The target was a carrier domain-containing protein from Actinomycetes, and the sequence used may represent just one domain of it.

Target sequence: MSDQPTTAPVTAESIEQALLSFLEERTKTAVPPTQDLFASGLVSSMFAMELVVHLEQHYEVAIVGADLKLDNFRTVRQMTELVLRLRDASAAVGGA

The binder was an antibody Fv, numbered here sequentially along each chain, that started as: VH: EVQLLESGGGLVQPGGSLRLSCAASGFTFSDSSMSWVRQAPGKGLEWVSAIFVIGGETYYADSVKGRFTISRDNSKNTLYLQMNSLRAEDTAVYYCVKDLFFLRYSDDDDVGSWGRGTTVTVSS VL: QSVLTQPPSVSEAPGQRVTIACSGSSSNIGSFRVSWYQQLPGKAPTLLIYYTRRRPSGVSDRFSGSKSGTSASLAISGLQSEDEADYYCAAYDSSTESLVFGGGTKVTVL

The two are predicted to dock like this:
Amino acid sequence: MSDQPTTAPVTAESIEQALLSFLEERTKTAVPPTQDLFASGLVSSMFAMELVVHLEQHYEVAIVGADLKLDNFRTVRQMTELVLRLRDASAAVGGA
Amino acid sequence: EVQLLESGGGLVQPGGSLRLSCAASGFTFSDSSMSWVRQAPGKGLEWVSAIFVIGGETYYADSVKGRFTISRDNSKNTLYLQMNSLRAEDTAVYYCVKDLFFLRYSDDDDVGSWGRGTTVTVSS
Amino acid sequence: QSVLTQPPSVSEAPGQRVTIACSGSSSNIGSFRVSWYQQLPGKAPTLLIYYTRRRPSGVSDRFSGSKSGTSASLAISGLQSEDEADYYCAAYDSSTESLVFGGGTKVTVL
């Protein structure tokens, strides 16, 4: 149906809720936004590669270089902050 | 400067065992995923195994599952591959590789650095 | 053997552009980033491209990578004799939970 993430209105709250729902579906566990996903064992290192691709595709951002540090993916809150930062940078290019 | 130096290869009979080592320097070893990749004579590259940072998760190609064990000693900056029940098709150059996967724990540096390899020959 | 399919060889004259295709599936290239490796004769492989299109420090901008659907491509512009090597693509494959390589492509400079 949707072929890729769009630039629809995106807020910290909307990103956080979408990620919480995504992770709850995949882990079958309610995930607090500050839960360390790797230390708790809720998310494997291999699944983290799927997370990176999910974020890039869903929010139309590029996650490269220093942004690929695992710390940016340890919690839903941190991923939300990462996506917001990257979308702000990416939105500046949208005039093409 | 990232440096990876493999050792422990040699000639071994089928059914035998070898342990490969990879001495690492020039980066924070404990913050890096590590892999073994092999190349049989005249053939292409084949990923063998990886070990990750958090939880020490390990992964193996189907061709080596149950026979090979990857491990690391972060206090010695050393990656290992224990190879048991060796077969002729395990004959290859074995490469130690830093960061074959796109998640990193810190450093801005170099990903995908390769050692020069160590040769394993399994023959009667 | 190789999950990813590459042509066995390609050749072009110096200064020209050559492209190397790498065909996979939805479980690998279609879903995950692609890396490319150069292996000079008698040498260990070295990383040429990662994250589908990014070059490590020290790799010439003559090398570029891309992907579309389940296929990836490496392009070499301004072909030089030093580019004669074997080139391998790689990607994570979720169906086997492993990293998979292409069979390799020998580039010959005519």

The site was largely helical. It combined hydrophobic target residues, including Phe38, Met46, Met49, Leu68 and Leu70, with polar ones such as Ser45, Glu50 and Glu56. Every structure and every verdict on binding came from prediction, not measurement. Each variant was made from the best design so far, the incumbent, and compared with it.

Light-chain Tyr92Phe, in CDR-L3, was predicted to be neutral and was not kept. Either ring lay against target Met46 and Met49, suggesting that the hydroxyl added little. Target Met46 also traded its contacts with heavy-chain Phe52 and Phe101 for one with light-chain Glu97.

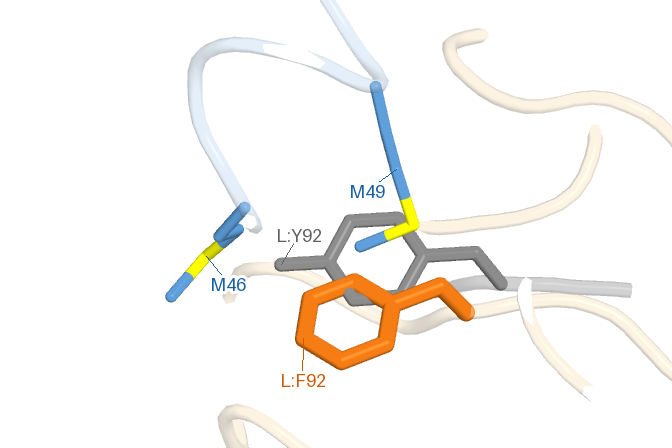
Light-chain Tyr92Phe is shown with the old side chain in gray, the new one in orange, and target Met46 and Met49 in blue. Only one of the repeated predictions is pictured each time, with dashes for its possible hydrogen bonds; some don't hold up in repeat predictions, and the text doesn't count them.

Light-chain Phe32His, in CDR-L1, scored about level with the incumbent, which stayed. Phenylalanine had touched target Met49 and Glu50, whereas the smaller, more polar histidine kept only Glu50. This position's contact with the methionine therefore seemed dispensable.

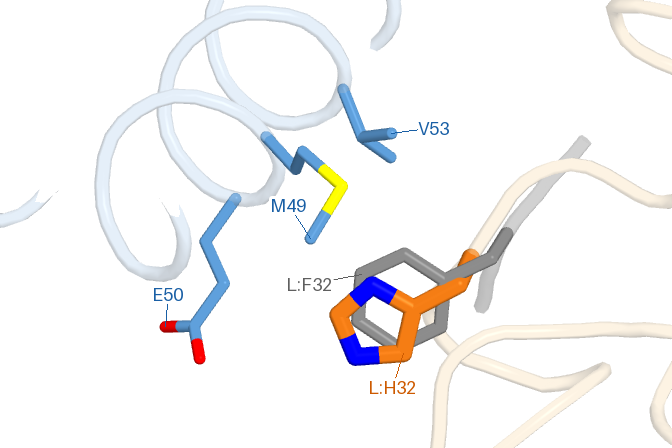
Light-chain Phe32His appears beside target Met49, Glu50 and Val53.

Light-chain Ser31Ala, in the same loop, was expected neither to help nor to hurt and was set aside. Both side chains only grazed target Val53, so the serine hydroxyl probably did little there. Elsewhere, heavy-chain Trp47 came into contact with target Met46.

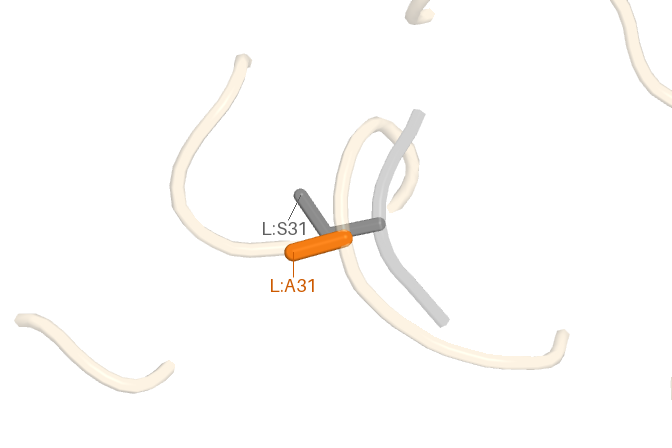
Light-chain Ser31Ala is shown with no target residue near enough to draw.

Light-chain Arg54Asn, in CDR-L2, was predicted to be neutral, leaving the incumbent in place. The long arginine had rested on target Val64, while asparagine made no consistent contact. That interaction with a target loop apparently carried little weight.

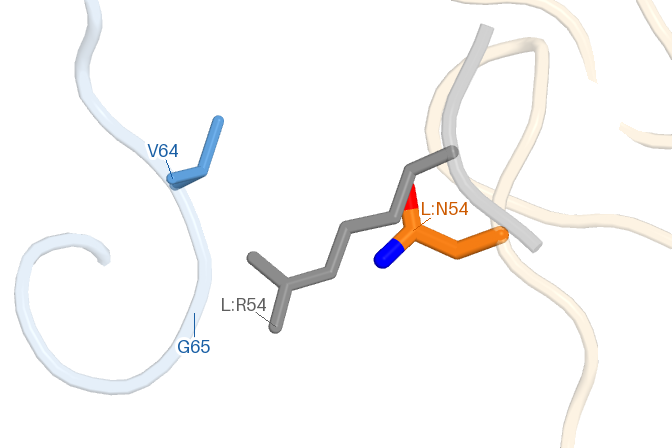
Light-chain Arg54Asn is drawn with target Val64 and Gly65.

Heavy-chain Arg104Glu, in CDR-H3, scored about the same as the incumbent and was not adopted. The arginine's backbone had formed hydrogen bonds with the backbone of target Leu68 and Leu70. Glutamate instead leaned on Leu70, which lost its contact with heavy-chain Tyr105. Tolerance of a charge reversal suggested that a positive side chain was unnecessary here.

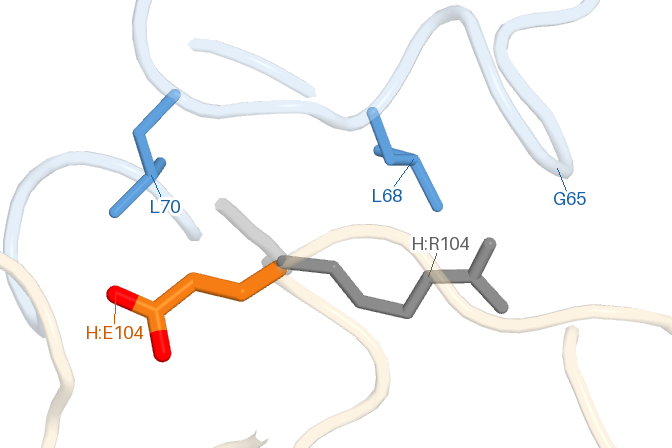
Heavy-chain Arg104Glu is seen alongside target Gly65, Leu68 and Leu70.

For light-chain Ser31Thr, the prediction was neutral, and serine was retained. Threonine's extra methyl group turned a glancing approach to target Val53 into proper packing. Together with the alanine variant, this implied that the position accepted small side chains without much preference.

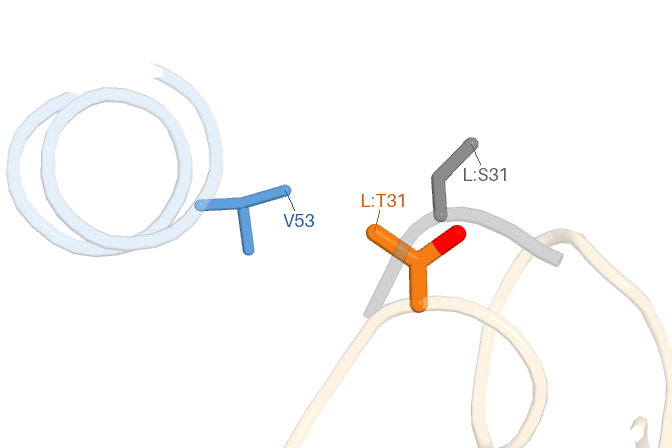
Light-chain Ser31Thr is pictured next to target Val53.

Heavy-chain Ile54Val, in CDR-H2, was predicted to leave the stability of the complex about unchanged and was dropped. Isoleucine had spanned target Phe38 and Leu70, but valine, one carbon shorter, reached only Phe38. Heavy-chain Leu103 also lost touch with target Leu70, so the packing around that leucine seemed to have some slack.

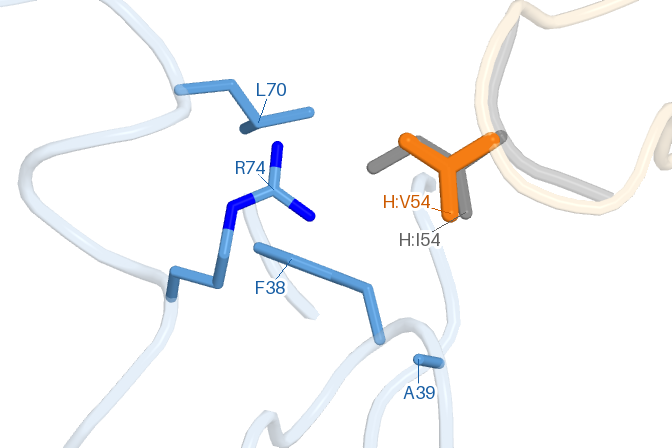
Heavy-chain Ile54Val is shown among target Phe38, Ala39, Leu70 and Arg74.

Heavy-chain Phe52Tyr, also in CDR-H2, was predicted to destabilize the complex and was rejected. Phenylalanine had sat against target Ser45 and Met46, which tyrosine scarcely reached. Target Leu70 lost both its backbone hydrogen bond with heavy-chain Arg104 and its contact with heavy-chain Tyr105, although heavy-chain Phe102 gained target Leu68. A hydroxyl needs room and, if buried, a hydrogen-bond partner, and this spot may have lacked one or both.

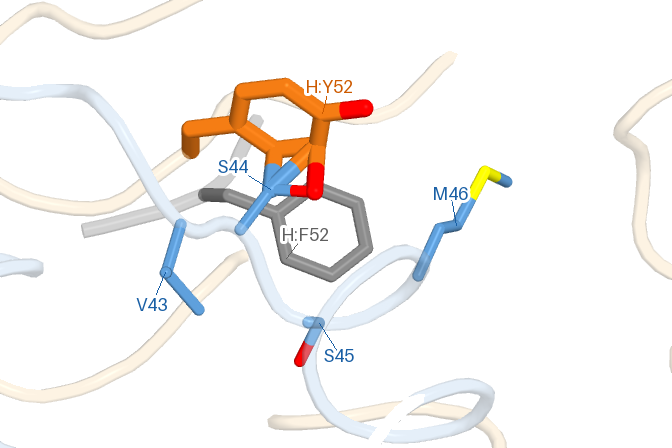
Heavy-chain Phe52Tyr is shown near target Val43, Ser44, Ser45 and Met46, with the old binder laid onto the new pose.

Heavy-chain Ile54Phe scored on a par with the incumbent and did not replace it. The ring preserved the contacts with target Phe38 and Leu70 and extended to Arg74. Valine, isoleucine and phenylalanine thus fared alike, suggesting that the size of this hydrophobic side chain mattered little.

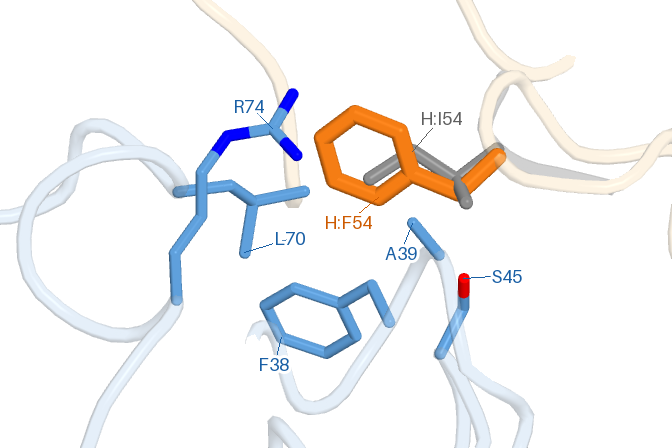
Heavy-chain Ile54Phe appears with target Phe38, Ala39, Ser45, Leu70 and Arg74.

Heavy-chain Ser33Asp, in CDR-H1, was predicted to be beneficial, and the variant became the incumbent. Neither residue held a steady contact with the target. Elsewhere, packing was lost between heavy-chain Glu57 and target Ser45, and between light-chain Tyr51 and target Val64. These contacts did not explain the gain. The added negative charge might have altered local electrostatics or the shape of neighboring loops.

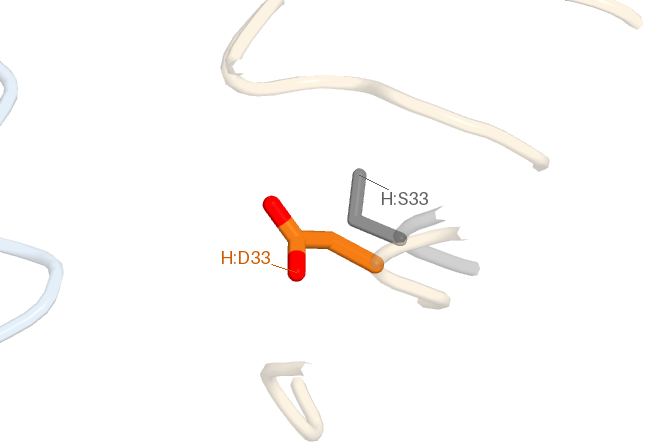
Heavy-chain Ser33Asp is drawn without target residues, as none lay close enough.

On this background, heavy-chain Ser106Val in CDR-H3 was expected to hurt and was discarded. Serine had brushed target Lys69, whereas valine had no lasting contact. Heavy-chain Leu103 lost target Leu70, and heavy-chain Arg104 lost both its packing with target Lys69 and its backbone hydrogen bond to Leu70. In exchange, heavy-chain Tyr105 gained target Ala66. Valine branches close to the backbone and restricts its conformation, so it may have moved the loop out of a favorable shape.

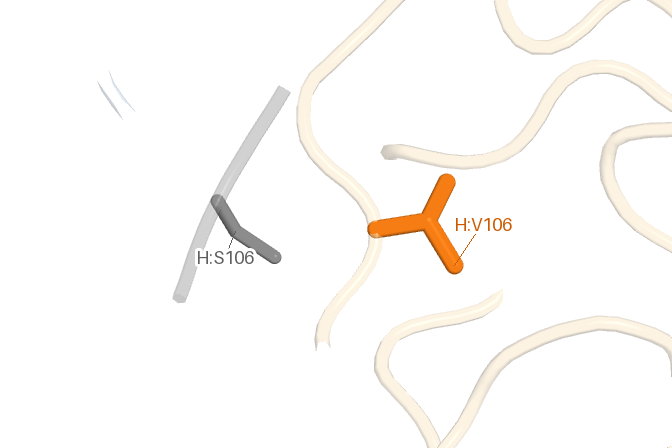
Heavy-chain Ser106Val is shown with the old binder superposed on the new pose and no target residue within drawing range.

Heavy-chain Asp99Glu, near the base of CDR-H3, scored above the incumbent and was carried forward together with heavy-chain Ser33Asp. The substitution kept the charge and added a methylene group, and neither residue engaged the target steadily. Heavy-chain Phe52 switched from target Met46 to Met49, while light-chain Ser31 and Phe32 gained target Glu50 and Met46, respectively. Heavy-chain Leu103 lost target Met49, and heavy-chain Arg104 lost target Lys69. The longer side chain may have reseated the loops around the methionines, although no single contact accounted for the result.

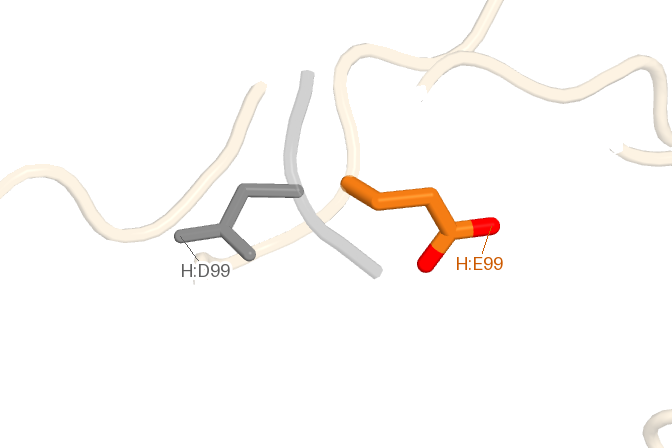
Heavy-chain Asp99Glu appears with no target residue close enough to include.

Heavy-chain Tyr59Asp, in CDR-H2, was predicted to be deleterious, so tyrosine stayed. Its ring had covered target Met46, while aspartate made no stable contact, and nothing else changed. Aromatic rings pair well with methionine's polarizable sulfur and nonpolar chain, and a short carboxylate was probably a poor substitute.

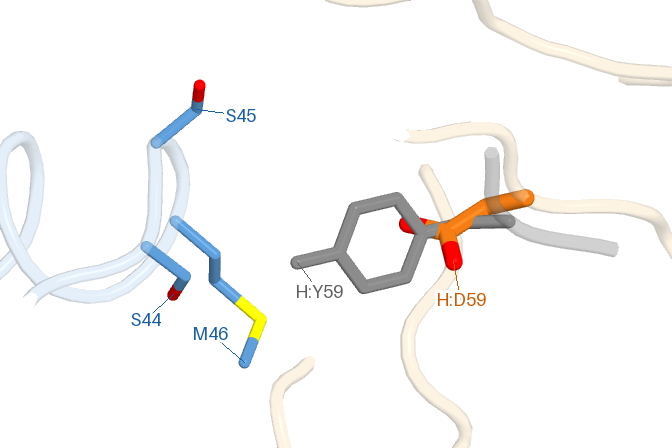
Heavy-chain Tyr59Asp is pictured with target Ser44, Ser45 and Met46.

Light-chain Tyr51Glu, in CDR-L2, was expected to make little difference and was not retained. Glutamate maintained tyrosine's contact with target Leu68 and added a hydrogen bond to the backbone of target Gly65. Packing around the target methionines also shifted, partly reversing the changes seen with heavy-chain Asp99Glu. A new hydrogen bond need not bring a net gain, since its partners must first give up bonds to water.

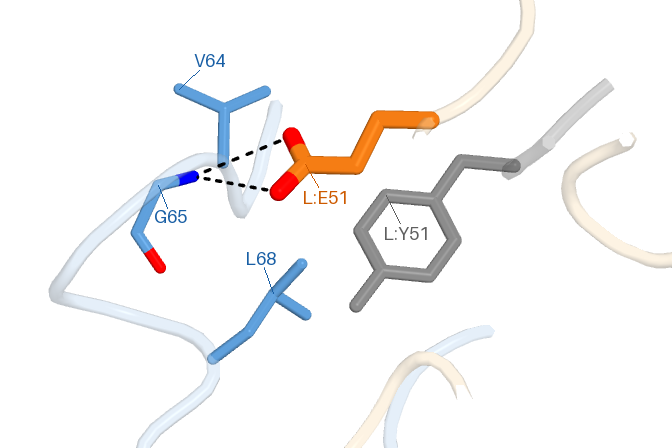
Light-chain Tyr51Glu is drawn beside target Val64, Gly65 and Leu68.

Heavy-chain Phe102Pro, in CDR-H3, scored far below the incumbent and was rejected. In the incumbent, the ring nestled against target Ala48, Met49 and Val52, a hydrophobic patch on a helix. Proline held none of these contacts, and the binder's pose shifted. Light-chain Ser31 and Phe32 lost target Glu50 and Met46, respectively, while heavy-chain Phe52 regained Met46. Proline both removed a large nonpolar surface and constrained the backbone, and either effect could have contributed.

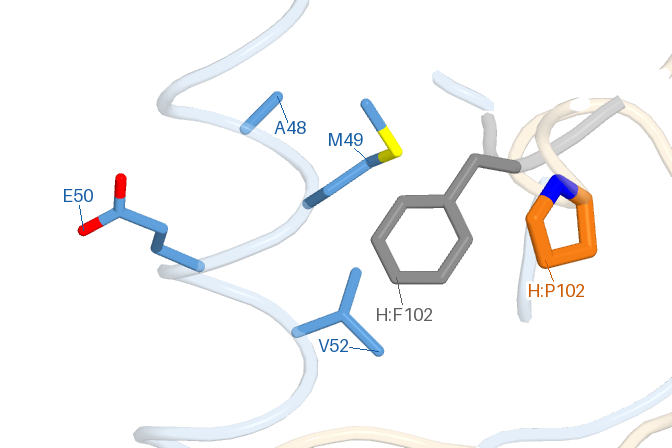
Heavy-chain Phe102Pro is seen with target Ala48, Met49, Glu50 and Val52.

At the adjacent position, heavy-chain Leu103Phe was predicted to be neutral, and the incumbent stood. Leucine had contacted target Phe38, Leu70 and Phe73. Phenylalanine kept the latter two and exchanged Phe38 for Ala48, apparently an even trade of hydrophobic packing.

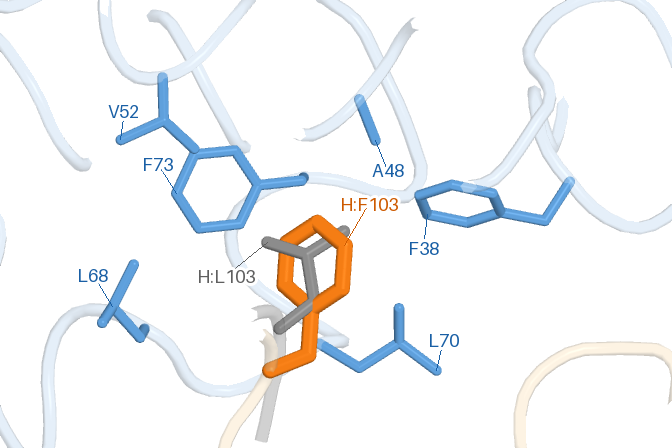
Heavy-chain Leu103Phe is shown amid target Phe38, Ala48, Val52, Leu68, Leu70 and Phe73.

Heavy-chain Leu103Val scored close to the incumbent and was not taken up. Valine gave up leucine's packing against target Phe38, Leu70 and Phe73, and only skimmed target Gly65, Leu68 and Lys69. The contacts did not explain why this cost so little, a reminder that a well-packed residue is not always an essential one.

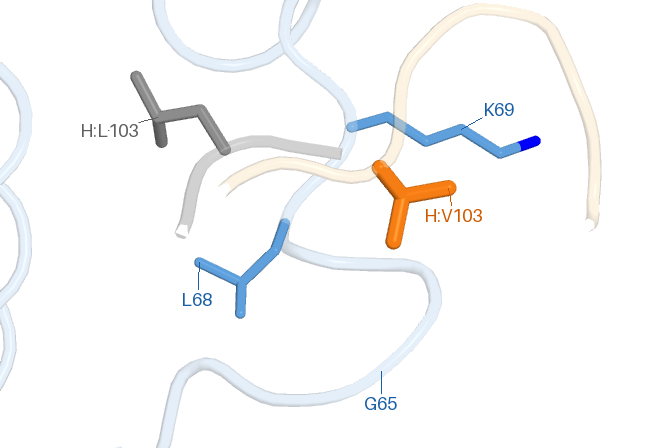
Heavy-chain Leu103Val appears near target Gly65, Leu68 and Lys69, with the old binder overlaid on the new pose.

The best design overall carried heavy-chain Ser33Asp/Asp99Glu and an unchanged light chain. It scored far above the starting design, although its interface was predicted with only moderate confidence.

Final sequence: VH: EVQLLESGGGLVQPGGSLRLSCAASGFTFSDSDMSWVRQAPGKGLEWVSAIFVIGGETYYADSVKGRFTISRDNSKNTLYLQMNSLRAEDTAVYYCVKELFFLRYSDDDDVGSWGRGTTVTVSS VL: QSVLTQPPSVSEAPGQRVTIACSGSSSNIGSFRVSWYQQLPGKAPTLLIYYTRRRPSGVSDRFSGSKSGTSASLAISGLQSEDEADYYCAAYDSSTESLVFGGGTKVTVL

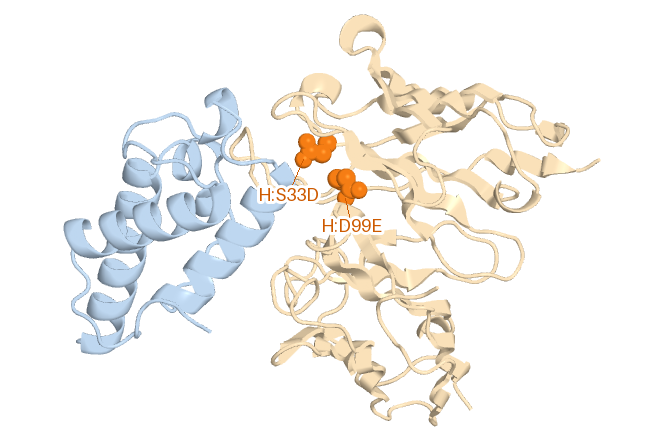
The whole final complex is shown with the target in pale blue, the binder in pale orange, and the heavy-chain Ser33Asp/Asp99Glu side chains as orange spheres.

Taken together, the predictions favored aromatic side chains against the methionine-rich helical surface of the target. The clearest cases were heavy-chain Phe102 on target Ala48, Met49 and Val52, heavy-chain Tyr59 on target Met46, and heavy-chain Phe52 on target Ser45 and Met49. They also favored aspartate at heavy-chain position 33 and glutamate at 99, both apparently acting indirectly. In the final model, heavy-chain Glu57 hydrogen-bonded to target Ser45, and light-chain Arg33 formed a salt bridge with target Glu56 and a hydrogen bond to the backbone of target Ile63. Neither binder residue was varied, so their importance remained untested.

Heavy-chain positions 54 and 103 accepted hydrophobic side chains of several sizes, while heavy-chain 104 and light-chain 31, 32, 51, 54 and 92 tolerated the substitutions tried without predicted gain. The changes that the predictions argued against all lay in the heavy chain: a ring hydroxyl at 52, aspartate in place of the ring at 59, valine at 106 and, above all, proline at 102.